Scientist: The target is PTS system transporter subunit IIB: MNKKIVAVCESERSLNSLKMAANDLGFDLVYEIQENDNIKNELSIYDIEDASIVLFVTSDSIESIEKIDRFIDREFYEVDPKYIIEDAKSIVSEILIDLN

The starting antibody Fv, numbered sequentially along each chain, is: VH: EVQLVQSGAEVKKPGESLKISCKGSGYNFAGVELGWVRQMPGKGLEWMGIIRFRSSQTRYSPSFQGQVTISADKSITTAYLQWSSLKASDTAMYYCARLSNNFMEKPFVLWGQGTLVTVSS VL: DIVMTQTPLSSPVTLGQPASISCRSSQSLLDKFGDLQLSWLQQRPGQPPRLLIYEASNRYSGVPDRFSGSGAGTDFTLKISRVEAEDVGVYYCMQDLKEPQTFGGGTKVEIK

Computed backbone of the complex, before any changes:
């Protein structure tokens, strides 16, 4: 059974790194991008409810995320985009192990 | 509003037990780690240890291992710091703080208001 | 444990003038990504600490741009370009490289 990760990314660059990790590790990835207070590809409530984990790939704390109350009951991880850009596969592997 | 709210000030005598609390609110704390930091009167800050709510796994500074107990009740999103037998040298301000979940670095991004513990004969 | 040494212990400053605080670590704070694992905290009188700077030079959300951090290896500096009355307090450096995280002894900034 594949793990489903929902991600909120601040950039296309970090998102692309996550997509490569999803392909390599075989997890399902559903995502949105938040730039300058705009949400692209906004996650549906069903995506969020179905997720195994929520991943915030943002430079600052989650308090700055638009519509953060969608995630109030969801378990989450925060990861600075630079770590995802450097080695998304390693970081996500550690998160998936921590979940189990 | 994301907050850490600590229990009130305590005045105790040497040899008494004490349990102080830190309650988190504003999001899901299951994957969150909370740390405890001591500030002795007129002194700087000392890292005591951390706890992860999901697993209740703890990690202590060597200086505090065996001296205090860190615990949590995730059903009410509350972490605890506990002494079985207080000493006068335990007189200090105690802070709880949330660590970032960034697996590579974990700065303290949110602090509670502090709990003053006074232990005197 | 990594030892953190701050200077000066006290920094009295005239309103509107700059302040500079130094922090030295007993070993390099570079992580495997080449980032400096050094944070600066501010503790205003009667308040808990709050995060100002992380990774030596990055301002945390909501921190005014008059605060800036710099450093290399083992030597770090926090600067306040124009000290305001609200900046009175004690400033701590903290290393995030290895557990247990350790703090500098603090530098008191006050208005003279």
């Amino acid at each position: 059974m594949n793990k489903k990760i929902v991600a909120v990314c601040e950039s296309e660059r970090s998102l692309n790194s996550l997509k490569m990790a999803a392909n390599d590790l075989g997890f399902d990835l559903v995502y949105e991008i938040q730039e300058n207070d705009n949400i692209k590809n906004e996650l549906s409530i069903y995506d969020i409810e179905d997720a195994s984990i929520v991943l915030f790939v943002t430079s600052d704390s989650i308090e700055s995320i638009e519509k953060i109350d969608r995630f109030i009951d969801r378990e989450f991880y925060e990861v600075d985009p630079k770590y995802i850009i450097e080695d998304a596969k390693s970081i996500v592997s550690e998160i998936l192990i921590d979940l189990n | 509003e994301v907050q850490l709210v600590q229990s009130g000030a305590e005045v105790k005598k040497p040899g008494e037990s004490l349990k102080i609390s830190c309650k988190g609110s504003g999001y899901n704390f299951a994957g969150v780690e909370l740390g405890w930091v001591r500030q002795m009167p007129g002194k700087g800050l000392e890292w005591m240890g951390i706890i992860r709510f999901r697993s209740s796994q703890t990690r202590y500074s060597p200086s505090f291992q065996g001296q205090v107990t860190i615990s949590a009740d995730k059903s009410i999103t509350t972490a605890y710091l506990q002494w079985s037998s207080l000493k006068a040298s335990d007189t200090a301000m105690y802070y709880c703080a949330r660590l970032s979940n960034n697996f590579m670095e974990k700065p303290f991004v949110l602090w509670g208001q502090g709990t003053l513990v006074t232990v005197s004969s | 444990d990594i030892v953190m040494t701050q200077t000066p212990l006290s920094s009295p400053v005239t309103l509107g003038q700059p302040a500079s605080i130094s922090c030295r670590s007993s070993q390099s704070l570079l992580d495997k990504f080449g980032d400096l694992q050094l944070s600066w905290l501010q503790q205003r009188p009667g308040q808990p600490p709050r995060l100002l700077i992380y990774e030596a030079s990055n301002r945390y959300s909501g921190v005014p741009d008059r605060f800036s951090g710099s450093g290399a290896g083992t030597d770090f500096t926090l600067k306040i370009s124009r000290v305001e009355a609200e900046d009175v307090g004690v400033y701590y450096c903290m290393q995030d490289l290895k557990e247990p995280q350790t703090f500098g002894g603090g530098t008191k900034v006050e208005i003279k």

Colleague: Every structure and effect on binding here is computed from a model's assessment of the interface, not measured.

Scientist: What does VH A30T/R54G do?

Colleague: It is predicted to impair binding. VH R54, in CDR-H2, forms salt bridges with target E75 and D98, hydrogen-bonds to Y77 and rests against L99. Glycine gives that up, VH T30 only grazes target E75, and the antibody shifts. Removing a positive charge from this acidic patch is the likely cost, though the changes aren't separated.

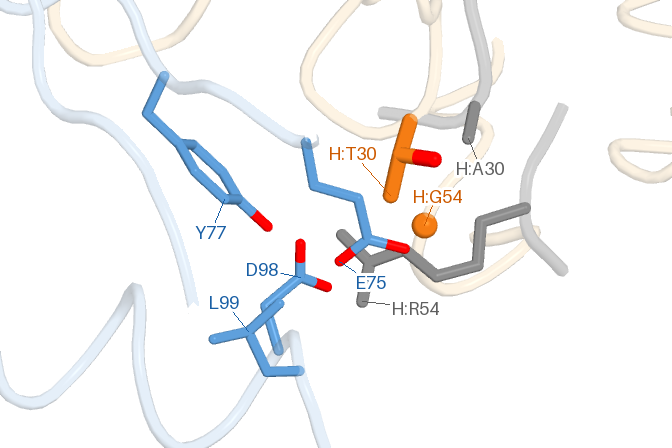
VH A30T/R54G near target E75, Y77, D98 and L99, with old side chains gray, new ones orange and target residues blue. Each close-up shows one of several predicted models, with close polar atoms joined by dashes; the discussion ignores those that don't recur across predictions.

Scientist: And VH S100R/N101Y/M104G, in CDR-H3?

Colleague: A predicted gain, making this the incumbent. The old serine and asparagine hardly engage the target. VH R100 now pairs with target E78 and hydrogen-bonds to the backbone of T58, S59 and D60, while VH Y101 bonds to the target's T58 backbone and lies along E78 to D80. Glycine surrenders methionine's packing against target Y83 and I91, but VH F103 gains a backbone bond to target E78. Longer side chains and a more flexible loop may both help.

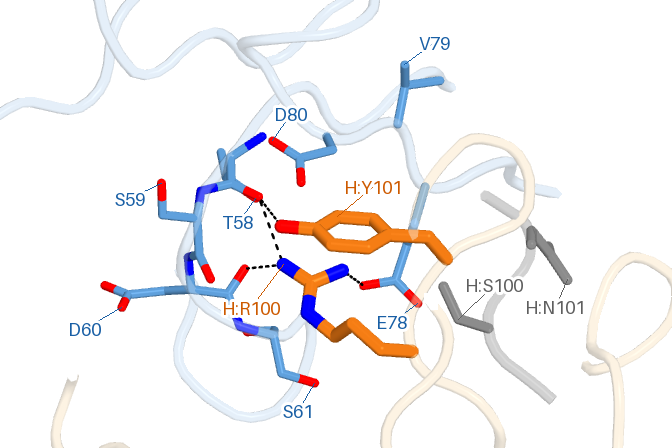
VH S100R/N101Y with target T58 to S61 and E78 to D80.

Scientist: On that background, what about VH R100K/N102S with VL Y54Q?

Colleague: Predicted binding is about the same, so the incumbent stays. Lysine keeps only the bond to the target's S59 backbone, suggesting that arginine's fuller network isn't essential. Serine preserves asparagine's bonds to the target's E78 backbone, and VL framework position 54 merely brushes target S59 either way.

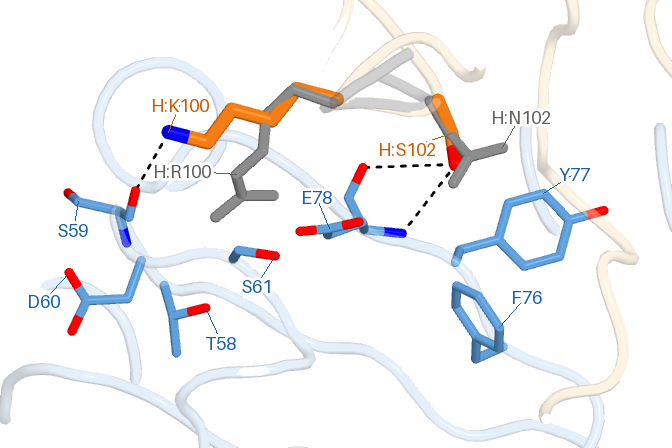
VH R100K/N102S with target T58 to S61 and F76 to E78.

Scientist: How does VL Y60H/S61L, in CDR-L2, fare?

Colleague: It is predicted to be neutral and isn't kept. VL Y60 loses its hydrogen bond to target S61, and VL S61 its bond to target S64. These bonds apparently add little, perhaps because water can replace them.

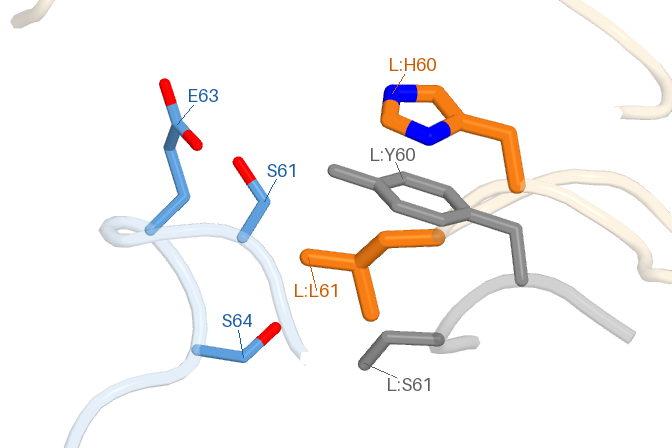
VL Y60H/S61L beside target S61, E63 and S64.

Scientist: What about VH Y27V with VL F33L/S61D?

Colleague: This mutant is predicted to impair binding. In CDR-H1, valine still meets target I62 and F76 but trades I72 for I68. In CDR-L1, leucine loses phenylalanine's contact with target E86, and VL K32 loses its salt bridge there. VL D61 also approaches target D60, so both smaller side chains and charge repulsion could contribute.

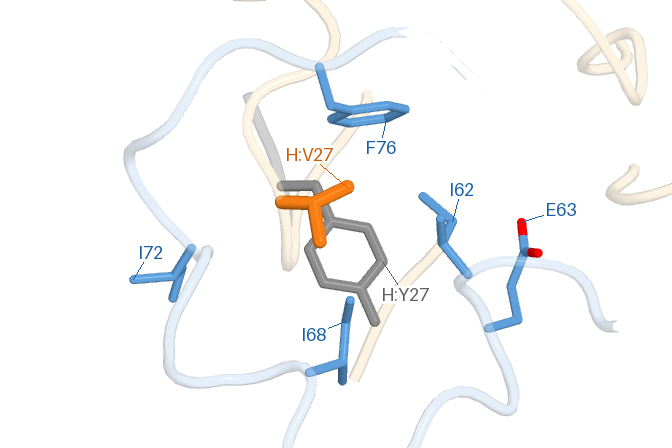
VH Y27V among target I62, I68, I72 and F76.

Scientist: And VH L110Y with VL D31Y/D35G?

Colleague: A large predicted loss. Both CDR-L1 aspartates form salt bridges with target K82 in the incumbent, whereas VH L110 only skims target E63. Removing the acids is a plausible cause, but the mutant can't be placed reliably, so its contacts are unknown.

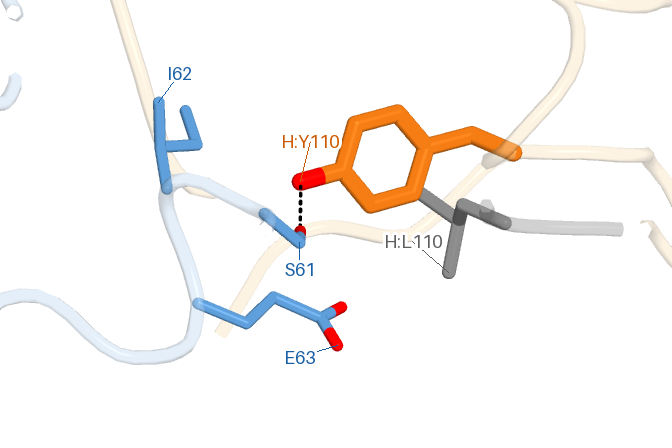
VH L110Y near target S61, I62 and E63.

Scientist: What happens with VH Y27N and VL D35R?

Colleague: They are predicted to impair binding severely, leaving no dependable complex to inspect. Asparagine probably suits target I62, I72 and F76 less than tyrosine's ring does, and arginine would put a positive charge where aspartate attracts target K82.

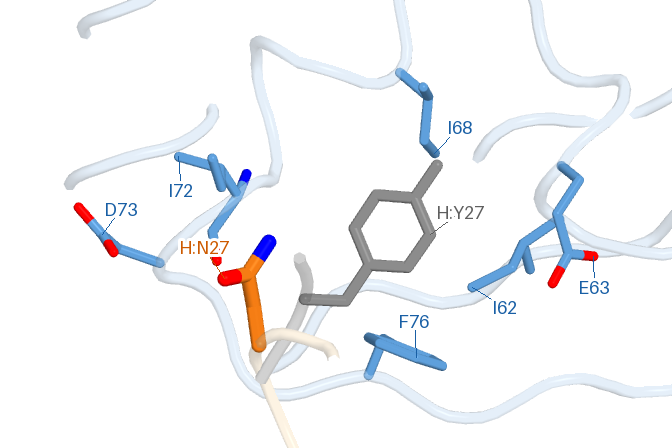
VH Y27N with target I62, I68, I72 and F76.

Scientist: How about VH G26R/Y101F with VL F33Y?

Colleague: The predicted loss is large. VH R26 adds a salt bridge to target D69, but the antibody shifts, VH F101 has no lasting contact, and VL Y33 no longer meets target K82. Phenylalanine lacks the hydroxyl that presumably ties VH Y101 to the target's T58 backbone. That may matter, or the new arginine may pull the antibody out of place.

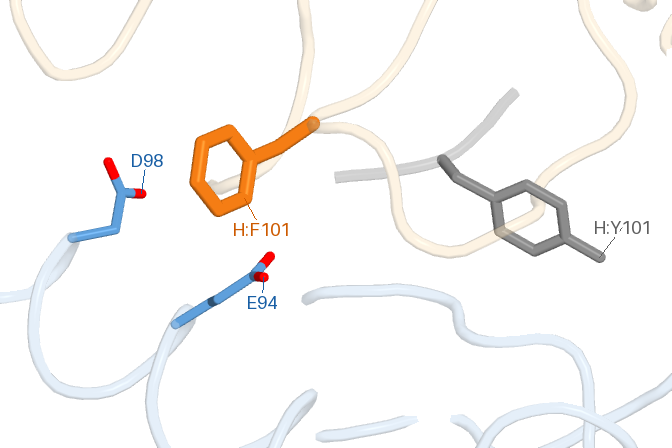
VH Y101F with target E94 and D98, the old binder overlaid on the new pose.

Scientist: And VH Y101V/G104K with VL Y60N?

Colleague: That is predicted to impair binding greatly. Valine scarcely reaches target E78, lysine only brushes target Y83, and VL N60 lets go of target S61. VH N102 and F103 also lose their backbone bonds to target E78, suggesting that the flanking residues help hold CDR-H3 against that strand.

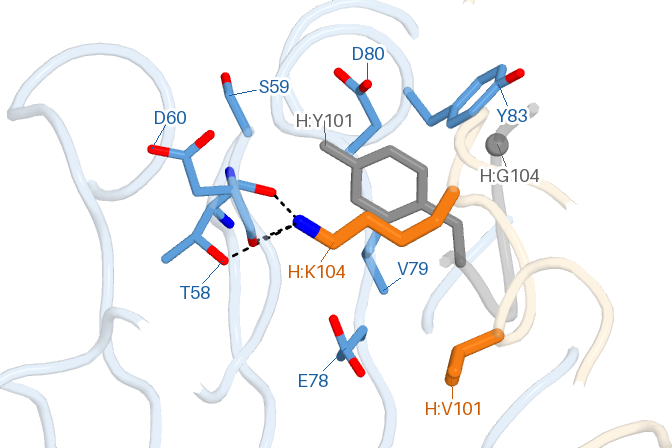
VH Y101V/G104K near target T58, E78, V79, D80 and Y83.

Scientist: What does VH R54Q/F103H/G104L give?

Colleague: A heavy predicted loss. In the incumbent, VH F103 nestles among target Y77, V79, I91, E94 and I95, its backbone bonded to E78 and D80. Neither the more polar histidine nor the adjacent leucine holds a contact, and glutamine drops the salt bridge to target E75. I suspect a lost hydrophobic anchor, though any of the changes could contribute.

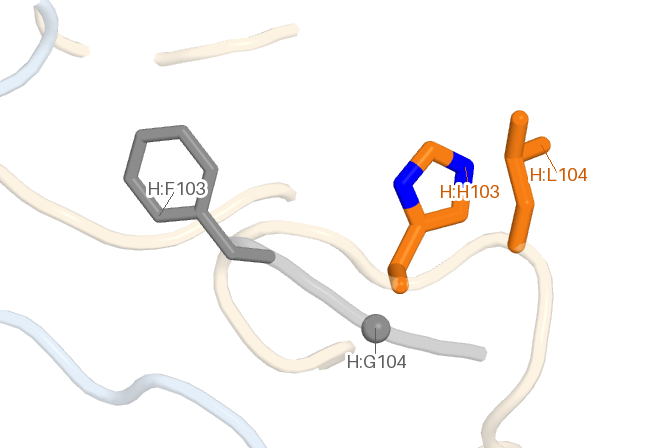
VH F103H/G104L, the old binder overlaid on the new pose, with no target residue near enough to draw.

Scientist: What about VH A30Y/R98N?

Colleague: It is predicted to impair binding sharply, and its placement is uncertain. VH R98, at the base of CDR-H3, pairs with target E63 and E78, which a short, neutral asparagine is unlikely to match. Tyrosine might also crowd target E75, where alanine fits.

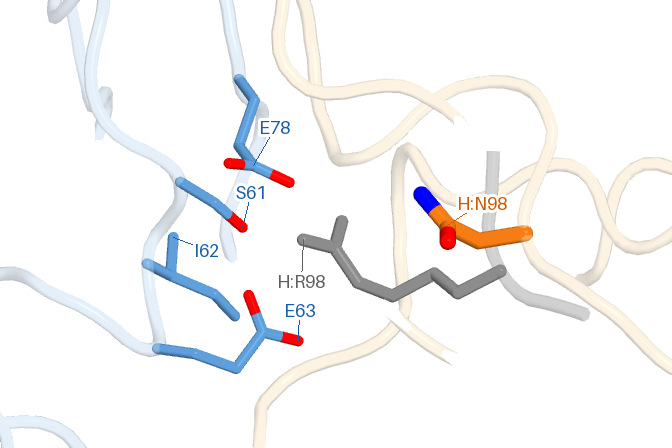
VH R98N, overlaid on the earlier design's pose, with target S61, I62, E63 and E78.

Scientist: And VH N102R with VL F33Q/Y60Q?

Colleague: Together they bring a large predicted loss, with no trustworthy arrangement to explain it. Glutamine removes the VL F33 ring that lies against target K82, Y83 and E86, which may be costly. VH N102 had bonded to target E78 and VL Y60 to target S61, but this mutant can't assign blame.

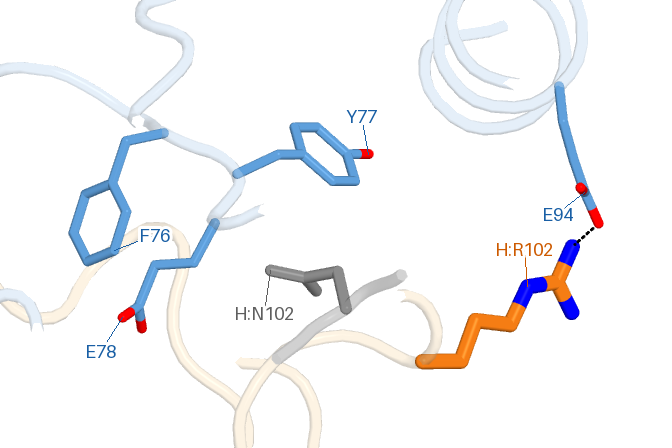
VH N102R near target F76, Y77, E78 and E94.

Scientist: How does VH A30T/R52E/Q57D do?

Colleague: It is predicted to improve binding and becomes the incumbent. Threonine hydrogen-bonds to target E75, where alanine only packed. The CDR-H2 contacts don't explain the gain: neither old residue has a stable partner, VH D57 finds none, and VH E52 sits near the like-charged target D98. The threonine bond may help, although it was absent when VH A30T came with R54G.

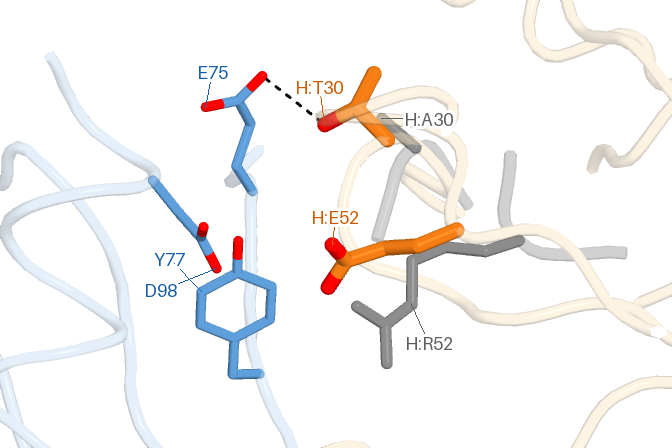
VH A30T/R52E with target E75, Y77 and D98.

Scientist: From there, what about VH R98G/N102M?

Colleague: A steep predicted loss, without a credible bound structure. Glycine removes the salt bridge to target E78, and methionine lacks asparagine's polar amide beside the same residue. As with VH R98N, the missing charge is a reasonable suspect.

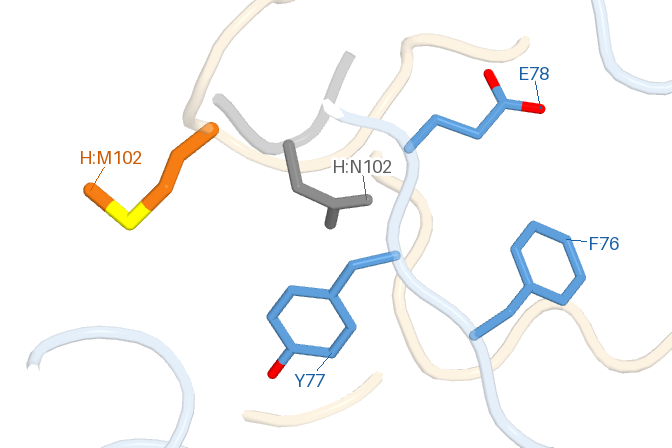
VH N102M beside target F76, Y77 and E78.

Scientist: And VH R98S/E105D with VL F33V?

Colleague: These are predicted to impair binding badly, and the new contacts can't be read. Serine can't form arginine's salt bridge to target E78, valine removes the ring against target K82, Y83 and E86, and aspartate shortens a side chain that reached target K82 and Y83. Every mutant replacing VH R98 fares poorly, though always alongside other changes.

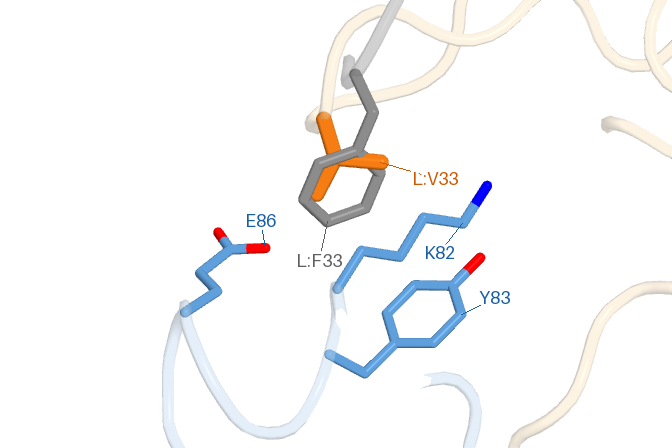
VL F33V with target K82, Y83 and E86.

Scientist: What does VH N102R/E105P do?

Colleague: It gives a predicted gain and is kept. Arginine retains the packing against target Y77 and the backbone pairing with E78, and adds a salt bridge to D98, so its earlier poor showing may reflect the accompanying changes or the different background. Proline rests against target D80 and Y83, removing an acid from beside D80. The new attraction and reduced repulsion seem to outweigh the salt bridges to target K82 lost from VH E105 and VL D31.

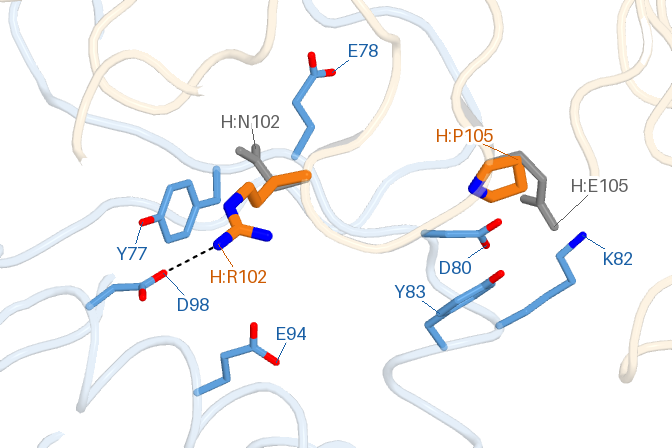
VH N102R/E105P with target Y77, E78, D80, K82, Y83 and D98.

Scientist: Which design is best overall?

Colleague: This one, a large predicted gain over the start, carrying VH A30T/R52E/Q57D/S100R/N101Y/N102R/M104G/E105P with VL unchanged: VH: EVQLVQSGAEVKKPGESLKISCKGSGYNFTGVELGWVRQMPGKGLEWMGIIEFRSSDTRYSPSFQGQVTISADKSITTAYLQWSSLKASDTAMYYCARLRYRFGPKPFVLWGQGTLVTVSS VL: DIVMTQTPLSSPVTLGQPASISCRSSQSLLDKFGDLQLSWLQQRPGQPPRLLIYEASNRYSGVPDRFSGSGAGTDFTLKISRVEAEDVGVYYCMQDLKEPQTFGGGTKVEIK

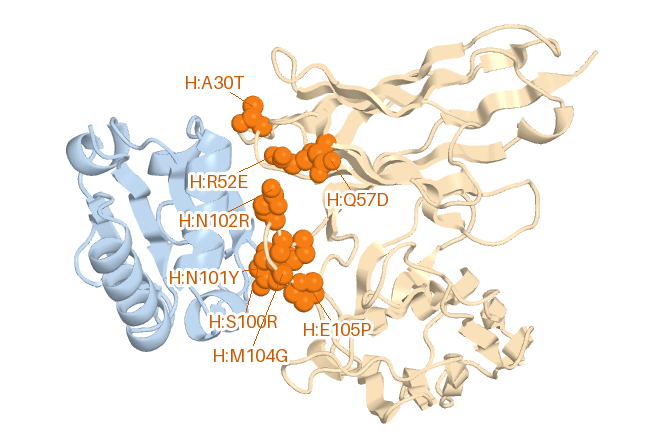
The final complex, target pale blue and binder pale orange, with side chains that differ from the start as orange spheres.

Scientist: So what does this target want from a binder?

Colleague: The predictions favor a CDR-H3 whose backbone pairs with the target strand around E78, with tyrosine at VH 101, phenylalanine at VH 103 against the hydrophobic patch, and compact glycine and proline at VH 104 and 105. They favor positive charges facing the target's acids: VH R54 for E75, VH R98 for E78 and VH R102 for D98, with arginine or lysine at VH 100 by the target's S59 loop. Around that core, they prefer aromatic rings at VH 27 and VL 33, threonine at VH 30, and an acid at VL 35 for target K82. VL 60 and 61 look more tolerant.

They argue against stripping those charges, shrinking those rings or enlarging VH 104. Since the changes all come in groups, each preference for a single position remains an inference.